# A nanobody against a Rhodopirellula response regulator

Let me begin with a tyrosine. It stood on a helix of our target, a two-component system response regulator from Rhodopirellula, and it was the only aromatic residue in the site we will be discussing.

Here was the target: MPVVLIVDDEPDIRESVQRWLSSAGMSTGFACDGMDCLAQAAKLCPDLIVMDVLMPRMNGITAIRELRNNDKFATTPILVLSASLADENEAYIAGANQVLAKPYQGRQLIQVVQQLLLDETRLSDGKAIST

And here was the starting nanobody: EVQLVESGGGVVQPGRSLRLSCAASGFLFELFAMHWVRQAPGKGLEWIGYIGSGGSTDYNPSLKSLVTISRDDSTNTLYLQMNSLRAEDTAIYYCANNNGPGFPIGNVEYFTYWGKGTLVTVSS

Predicted starting complex, target first:
């Protein structure tokens, strides 16, 4: 059962995302900001991180950079939820795997998360650059 | 299953422009960033650029003035516009997705899905 860490400072959003991902057969944990994300990721060793950008203390872009500087999370799929083109670009530069633009439907979130988990499996199975 | 099919390659004269297409299927194209990559004869893979699901773009600095990436989500089609083509732009051109886990954008070693490529030959 995949473990997904949900990082968002809004409790109602965390709960909504949890309900969607749990309905798709995933286990979830929470973090309330970027600093909490680093601590919870170390404890949970999640298979994927869903990351909001705008959070107090440490925003999502900074959190991604810190995660990627840690070898434990160098390959962990990170999905960013973004409201702007500038944040989308910054998220990719920081090391996000995909960005889902707000507003989004719960079904879209589930589908992107499922594809990222599948892609990680295929990458670890040695699928390589093909001619 | 994910499929990416490039088209629009062929023989062109130096100085001309060319637009390549990539038809995508088997996934929700509009939700994923898409990339262009090329490989010149006898050379390694060279990342060209990407376009994100929200429309953000970034390009290989050495190619930025020569290329433009766009997408049409209603037809699941990715485009590469190339201008002022030179002999050194002769290559197989690929579309690809999934930027790979945790590496700087444009690390082609970690792209999961690739098309078969389309050959562009710039003949003087």
């Amino acid at each position: 059962m995949p473990v997904v860490l949900i990082v968002d400072d809004e409790p109602d959003i965390r709960e909504s995302v949890q309900r969607w991902l749990s309905s798709a057969g995933m286990s979830t944990g929470f973090a309330c900001d970027g600093m909490d994300c680093l601590a919870q990721a170390a404890k949970l060793c999640p298979d994927l991180i869903v990351m909001d950008v705008l959070m107090p203390r440490m925003n999502g872009i900074t959190a991604i950079r810190e995660l990627r500087n840690n070898d434990k999370f160098a390959t962990t799929p990170i999905l960013v939820l973004s409201a702007s083109l500038a944040d989308e670009n910054e998220a990719y530069i920081a090391g996000a795997n995909q960005v889902l633009a707000k507003p989004y439907q719960g079904r879209q979130l589930i589908q992107v998360v499922q594809q990222l988990l599948l892609d990680e499996t295929r990458l670890s199975d040695g699928k390589a650059i093909s001619t | 299953e994910v499929q990416l099919v490039e088209s629009g390659g062929g023989v062109v004269q130096p100085g001309r422009s060319l637009r390549l297409s990539c038809a995508a299927s088997g996934f929700l194209f509009e939700l994923f960033a898409m990339h262009w990559v090329r490989q010149a004869p006898g050379k390694g893979l060279e990342w060209i650029g990407y376009i994100g699901s929200g429309g953000s773009t970034d390009y290989n600095p050495s190619l930025k003035s020569l290329v433009t990436i766009s997408r049409d989500d209603s037809t699941n089609t990715l485009y590469l516009q190339m201008n002022s083509l030179r002999a050194e732009d002769t290559a197989i051109y690929y579309c690809a997705n999934n930027n790979g886990p945790g590496f700087p954008i444009g690390n082609v070693e970690y792209f999961t899905y690739w098309g078969k490529g389309t050959l562009v030959t710039v003949s003087s």

Nothing was measured: the structures were predicted, and every verdict on binding was inferred from them. I'll take you through a ranked series of mutants, comparing each with the working design, meaning the best one so far. Residues are numbered sequentially along each chain, with no antibody scheme.

## Around the CDR loops

The first mutant carried A33Y, in CDR1. The model could not place the starting nanobody reliably, so I can't tell you what the alanine touched. With tyrosine, it was a poorer predicted binder. Its placement was also uncertain, and I can only guess that a rigid ring was hard to accommodate.

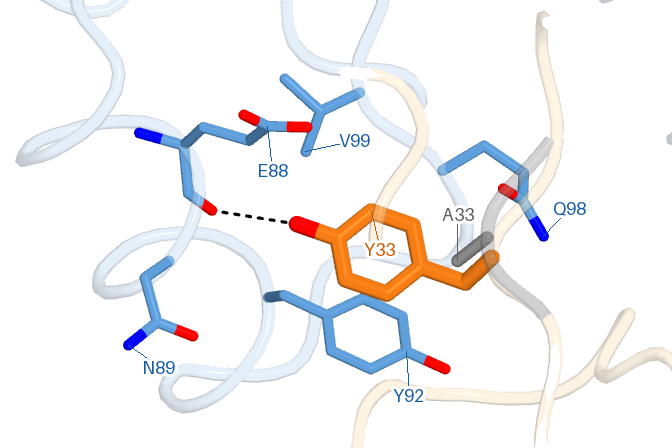
A33Y, with the old side chain in gray, the new one in orange, and target residues including E88, Y92 and Q98 in blue. Throughout, dashed lines are the polar contacts of just the one model drawn; only those that persist from model to model count as bonds in the text.

Next, L31Y in CDR1 was paired with P101G in CDR3, again with no dependable starting contacts. By the model, this mutant was less likely to bind. No clear arrangement emerged, and neither change could be singled out.

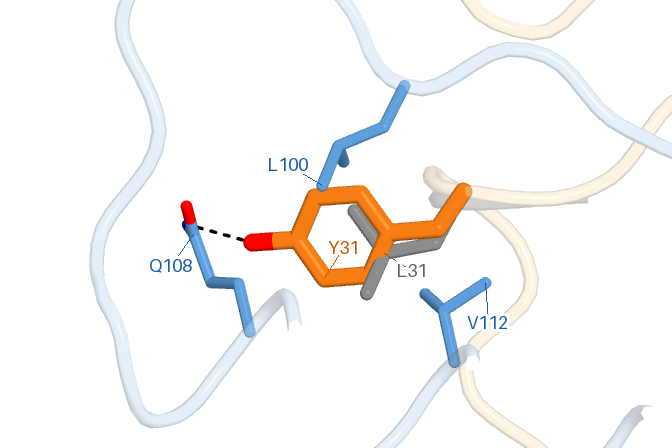
L31Y with target residues L100, Q108 and V112.

S53T added a methyl group to a CDR2 serine whose partners were likewise unknown. The result was a poorer predicted binder, with a structure too uncertain to explain why.

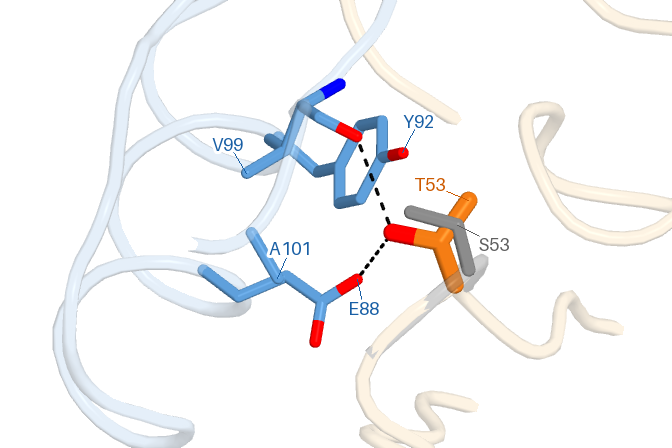
S53T with target residues E88, Y92, V99 and A101.

Also in CDR2, Y50V replaced a tyrosine that had no assigned contacts yet. Binding became less likely in the model. The loss of the ring or its hydroxyl may have mattered, but there was no trustworthy pose to check.

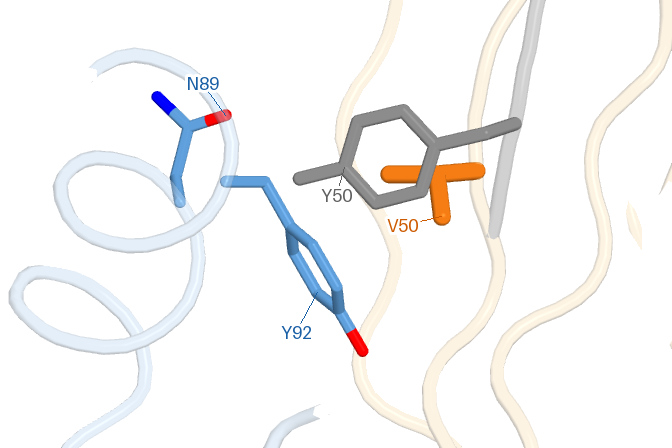
Y50V with target residues N89 and Y92.

P101S changed the CDR3 proline by itself, its neighbors still unresolved. Predicted binding stayed about level, and the placement stayed unclear. The serine was not kept.

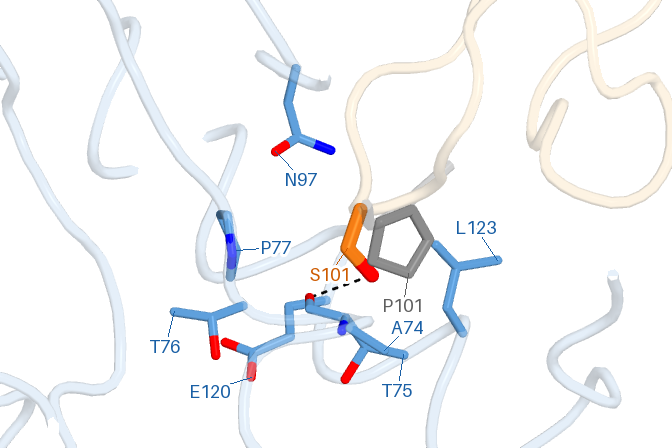
P101S with target residues including T75, P77, N97 and L123.

Then A33M put methionine in place of that unplaced CDR1 alanine. This mutant was about as likely to bind as the start, by the model. It did have readable contacts: the methionine lay against target Y92, and its backbone hydrogen-bonded to target Q98. Perhaps a flexible chain fitted where tyrosine had not. The start remained our working design.

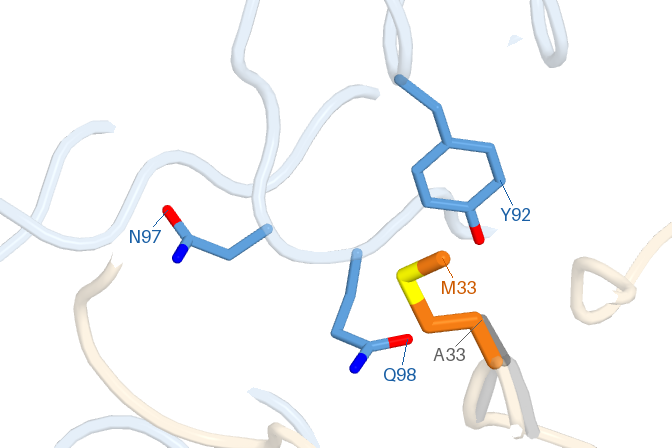
A33M with target residues Y92, N97 and Q98.

## CDR2 and the middle of CDR3

G54L gave a side chain to a CDR2 glycine with no established contacts. This was a better predicted binder, and it became the working design. The leucine nestled among target S82, A83, E88 and A101, while its backbone hydrogen-bonded to E88. My reading is that it covered a surface glycine could not reach, helping to settle the loop beside the glutamate.

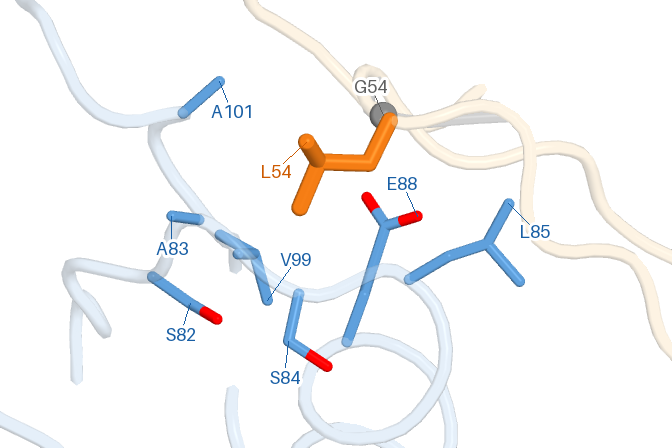
G54L with target residues including S82, A83, E88 and A101.

On that background came I105L, in CDR3, where the isoleucine had rested on target Y92. The model judged the mutant more likely to bind, so this change was carried forward too. The leucine only grazed target Y92 and I93, while binder N98 gained a hydrogen bond to target D119. The local contacts did not explain the gain, though moving the side chain's branch point may have let the loop adjust.

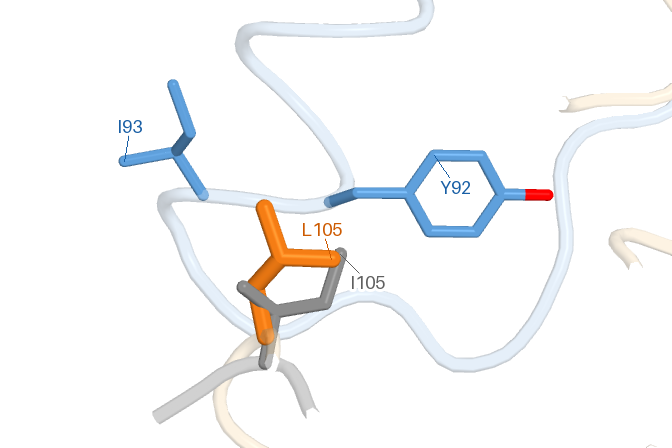
I105L with target residues Y92 and I93.

## Along CDR3 and its neighbors

Now consider D58Y together with P101G. In CDR2, D58 had brushed target N89 and I93, while the CDR3 proline had leaned on target T75 and L123. The pair made a poorer predicted binder and was dropped.

The tyrosine packed against target I93, the glycine hardly reached target T75 and N97, and the nanobody shifted. Binder N98 lost its hydrogen bond to target D119 and gained a backbone bond to Q98, while binder N99 and L105 settled against target D119 and I93, respectively. The shift may have cost more than those contacts repaid, but I can't pin it on either change.

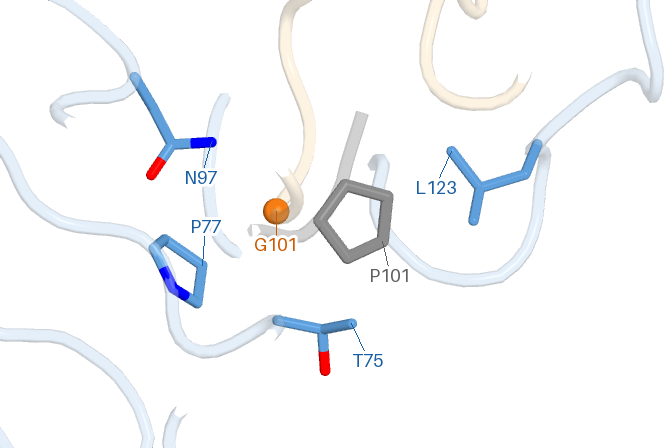
P101G with target residues T75, P77, N97 and L123.

N98P and N99G replaced adjacent CDR3 asparagines. The first had hydrogen-bonded to target Q98 and D119, and the second had lain against target N97. As a predicted binder, the mutant was neither better nor poorer, and the working design stood. The proline made only glancing contact with target Q98, as did the glycine with L116 and D119, and binder T112 lost its packing on D119. Apparently the amides contributed little overall, as can happen when water offers equally good hydrogen bonds.

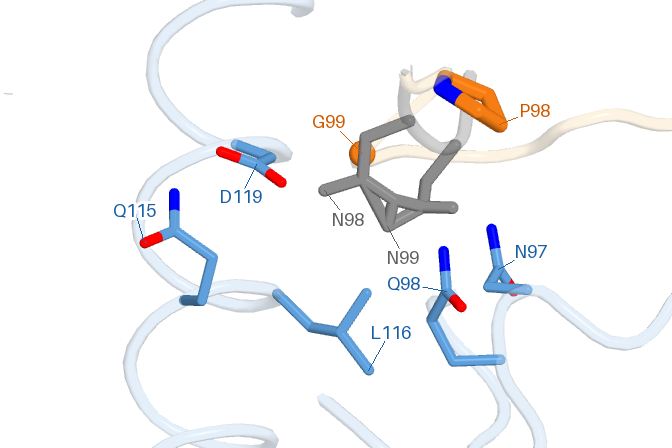
N98P and N99G with target residues N97, Q98, Q115, L116 and D119.

The next mutant combined P101G with P104R, both in CDR3. Binder P101 had sat against target T75 and L123, whereas P104 had no consistent partner. By the model, this one was far more likely to bind, and both changes entered the working design.

The glycine made a backbone hydrogen bond to target N97, and the arginine hydrogen-bonded to the backbone of target R68. Binder N98 traded its bond to target D119 for one to N97, and binder L54 added packing on target S84 and V99. Proline restricts a backbone and lacks an amide hydrogen, so replacing both may have let the loop fit better, with arginine supplying reach. Remember, though, that P101G had also appeared in a poorer mutant, and neither change was tried alone.

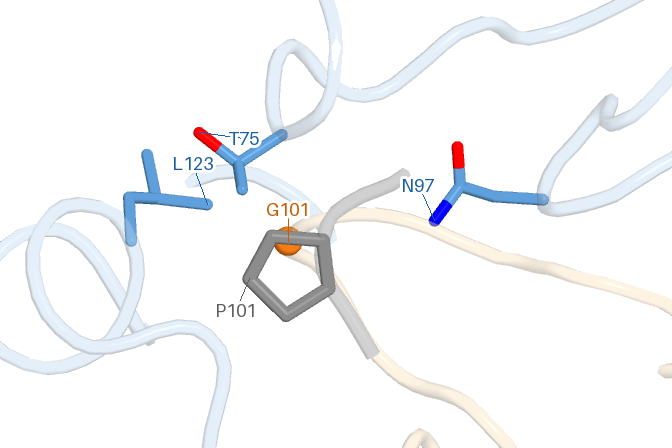
P101G with target residues T75, N97 and L123.

## CDR2 and the base of CDR3

S56M took us back to CDR2. The serine had packed against target E88 and N89, hydrogen-bonding to E88 through both backbone and side chain. The mutant was a far poorer predicted binder.

Methionine kept the backbone bond and the packing, and even reached target L85, while binder G100 gained a backbone bond to target N97. But the hydroxyl's bond was gone, and binder L54 lost its hold on target A83, S84 and V99. A partly covered carboxylate needs hydrogen-bond donors, so the likely cost was removing one while disturbing the nearby leucine.

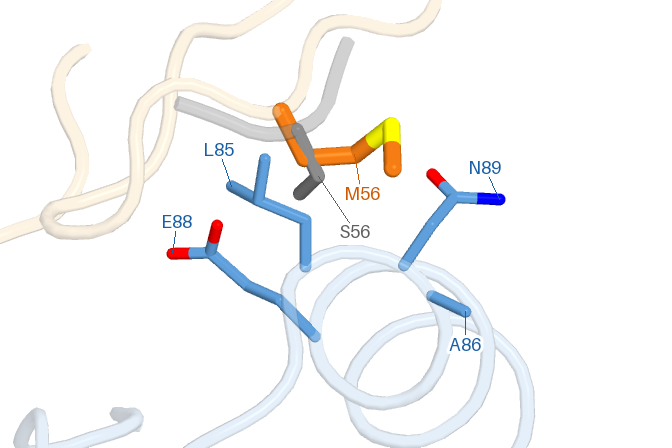
S56M with target residues L85, A86, E88 and N89.

D58K in CDR2 came with T112H at the base of CDR3. Both original residues had made only light contact, the aspartate with target N89 and I93, the threonine with target D119. Modelled binding became much less likely. The lysine lay against target I93 and the histidine against target L123, contacts that offered no clear explanation. Both mutants that replaced binder D58 had fared worse, but each carried a second change.

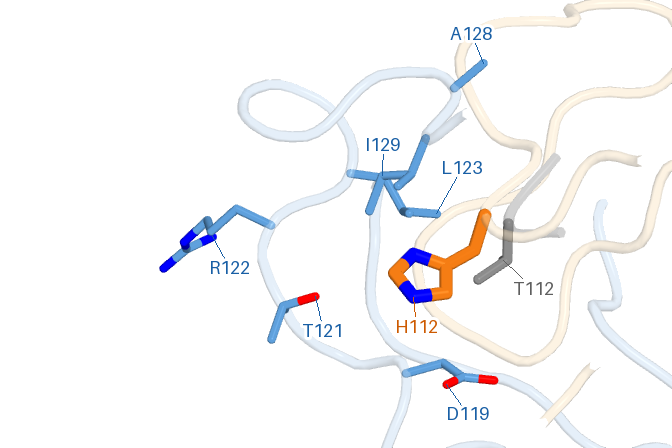
T112H with target residues including D119, R122 and L123.

Then came L54I in CDR2 with N99G in CDR3. The leucine had covered target A83, S84, E88, V99 and A101, and the asparagine by now hydrogen-bonded to target Q115 and D119. The predicted likelihood of binding hardly moved, so neither change was kept.

Isoleucine occupied much the same patch and retained the backbone bond to target E88, while the glycine made a backbone bond to target N97. Binder D58 gained a hydrogen bond to target N89, and binder Y113 engaged target Q115 and D119. A similar hydrophobic side chain probably sufficed, and the new polar contacts may have offset the lost ones.

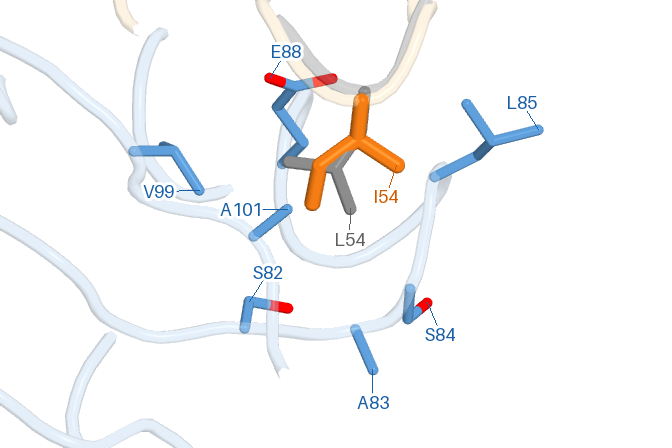
L54I with target residues including A83, S84, E88 and A101.

T112F changed only the CDR3 threonine that had skimmed target D119. What came back was a much poorer predicted binder. The ring spread across target D119, R122, L123, D125 and G126, and the nanobody moved. Its framework residues V37 and L45 met target I129, and its L31 gained a backbone bond to target Q98. Meanwhile, binder F32 lost its packing on target Q98, and binder A33 lost its contacts with Y92 and Q98. I suspect that a bulky ring here favored the target's tail at the expense of the central site.

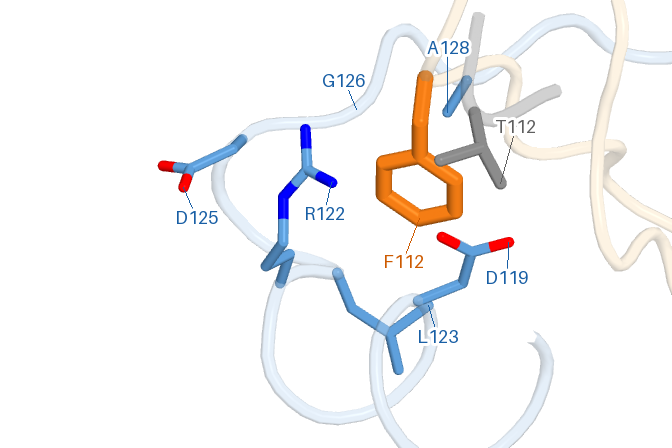
T112F with target residues including D119, R122, L123 and D125.

## The interface as a whole

The best design overall carried G54L, I105L, P101G and P104R. It was a far better predicted binder than the start, with a confidently modelled interface.

Its sequence was: EVQLVESGGGVVQPGRSLRLSCAASGFLFELFAMHWVRQAPGKGLEWIGYIGSLGSTDYNPSLKSLVTISRDDSTNTLYLQMNSLRAEDTAIYYCANNNGGGFRLGNVEYFTYWGKGTLVTVSS

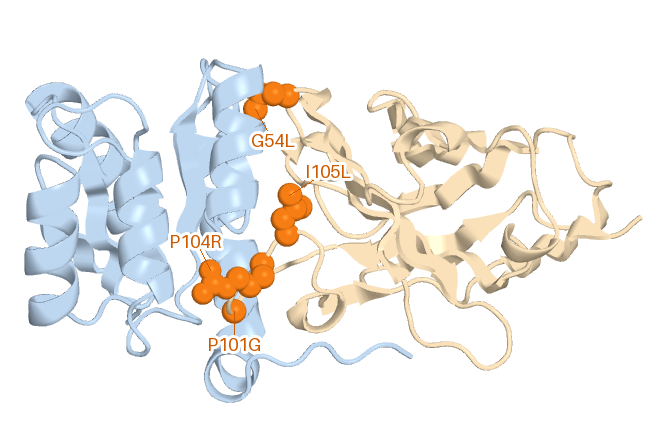
The whole final complex, with the target in pale blue, the binder in pale orange, and side chains that differ from the start as orange spheres.

So what did this target want? The predictions favored a CDR2 that surrounded target E88 with hydrogen bonds, from the backbone of binder residues 53 to 56 and the small hydroxyl side chains of S53 and S56. Beside them, they favored a branched hydrophobic residue at binder position 54. Our opening tyrosine, target Y92, was covered by binder A33, Y50, F103 and L105, while binder L28, L31 and F32 lay along the helix bearing target V112.

In CDR3, the predictions favored glycine at 101 together with arginine at 104, and leucine over isoleucine at 105, while the asparagines at 98 and 99 seemed replaceable. They argued against methionine at binder position 56 and phenylalanine at 112 and, with less structural support, against tyrosine at 33, valine at 50 and threonine at 53. Above all, they disfavored extra packing that came at the price of the contacts around target E88, Y92 and Q98.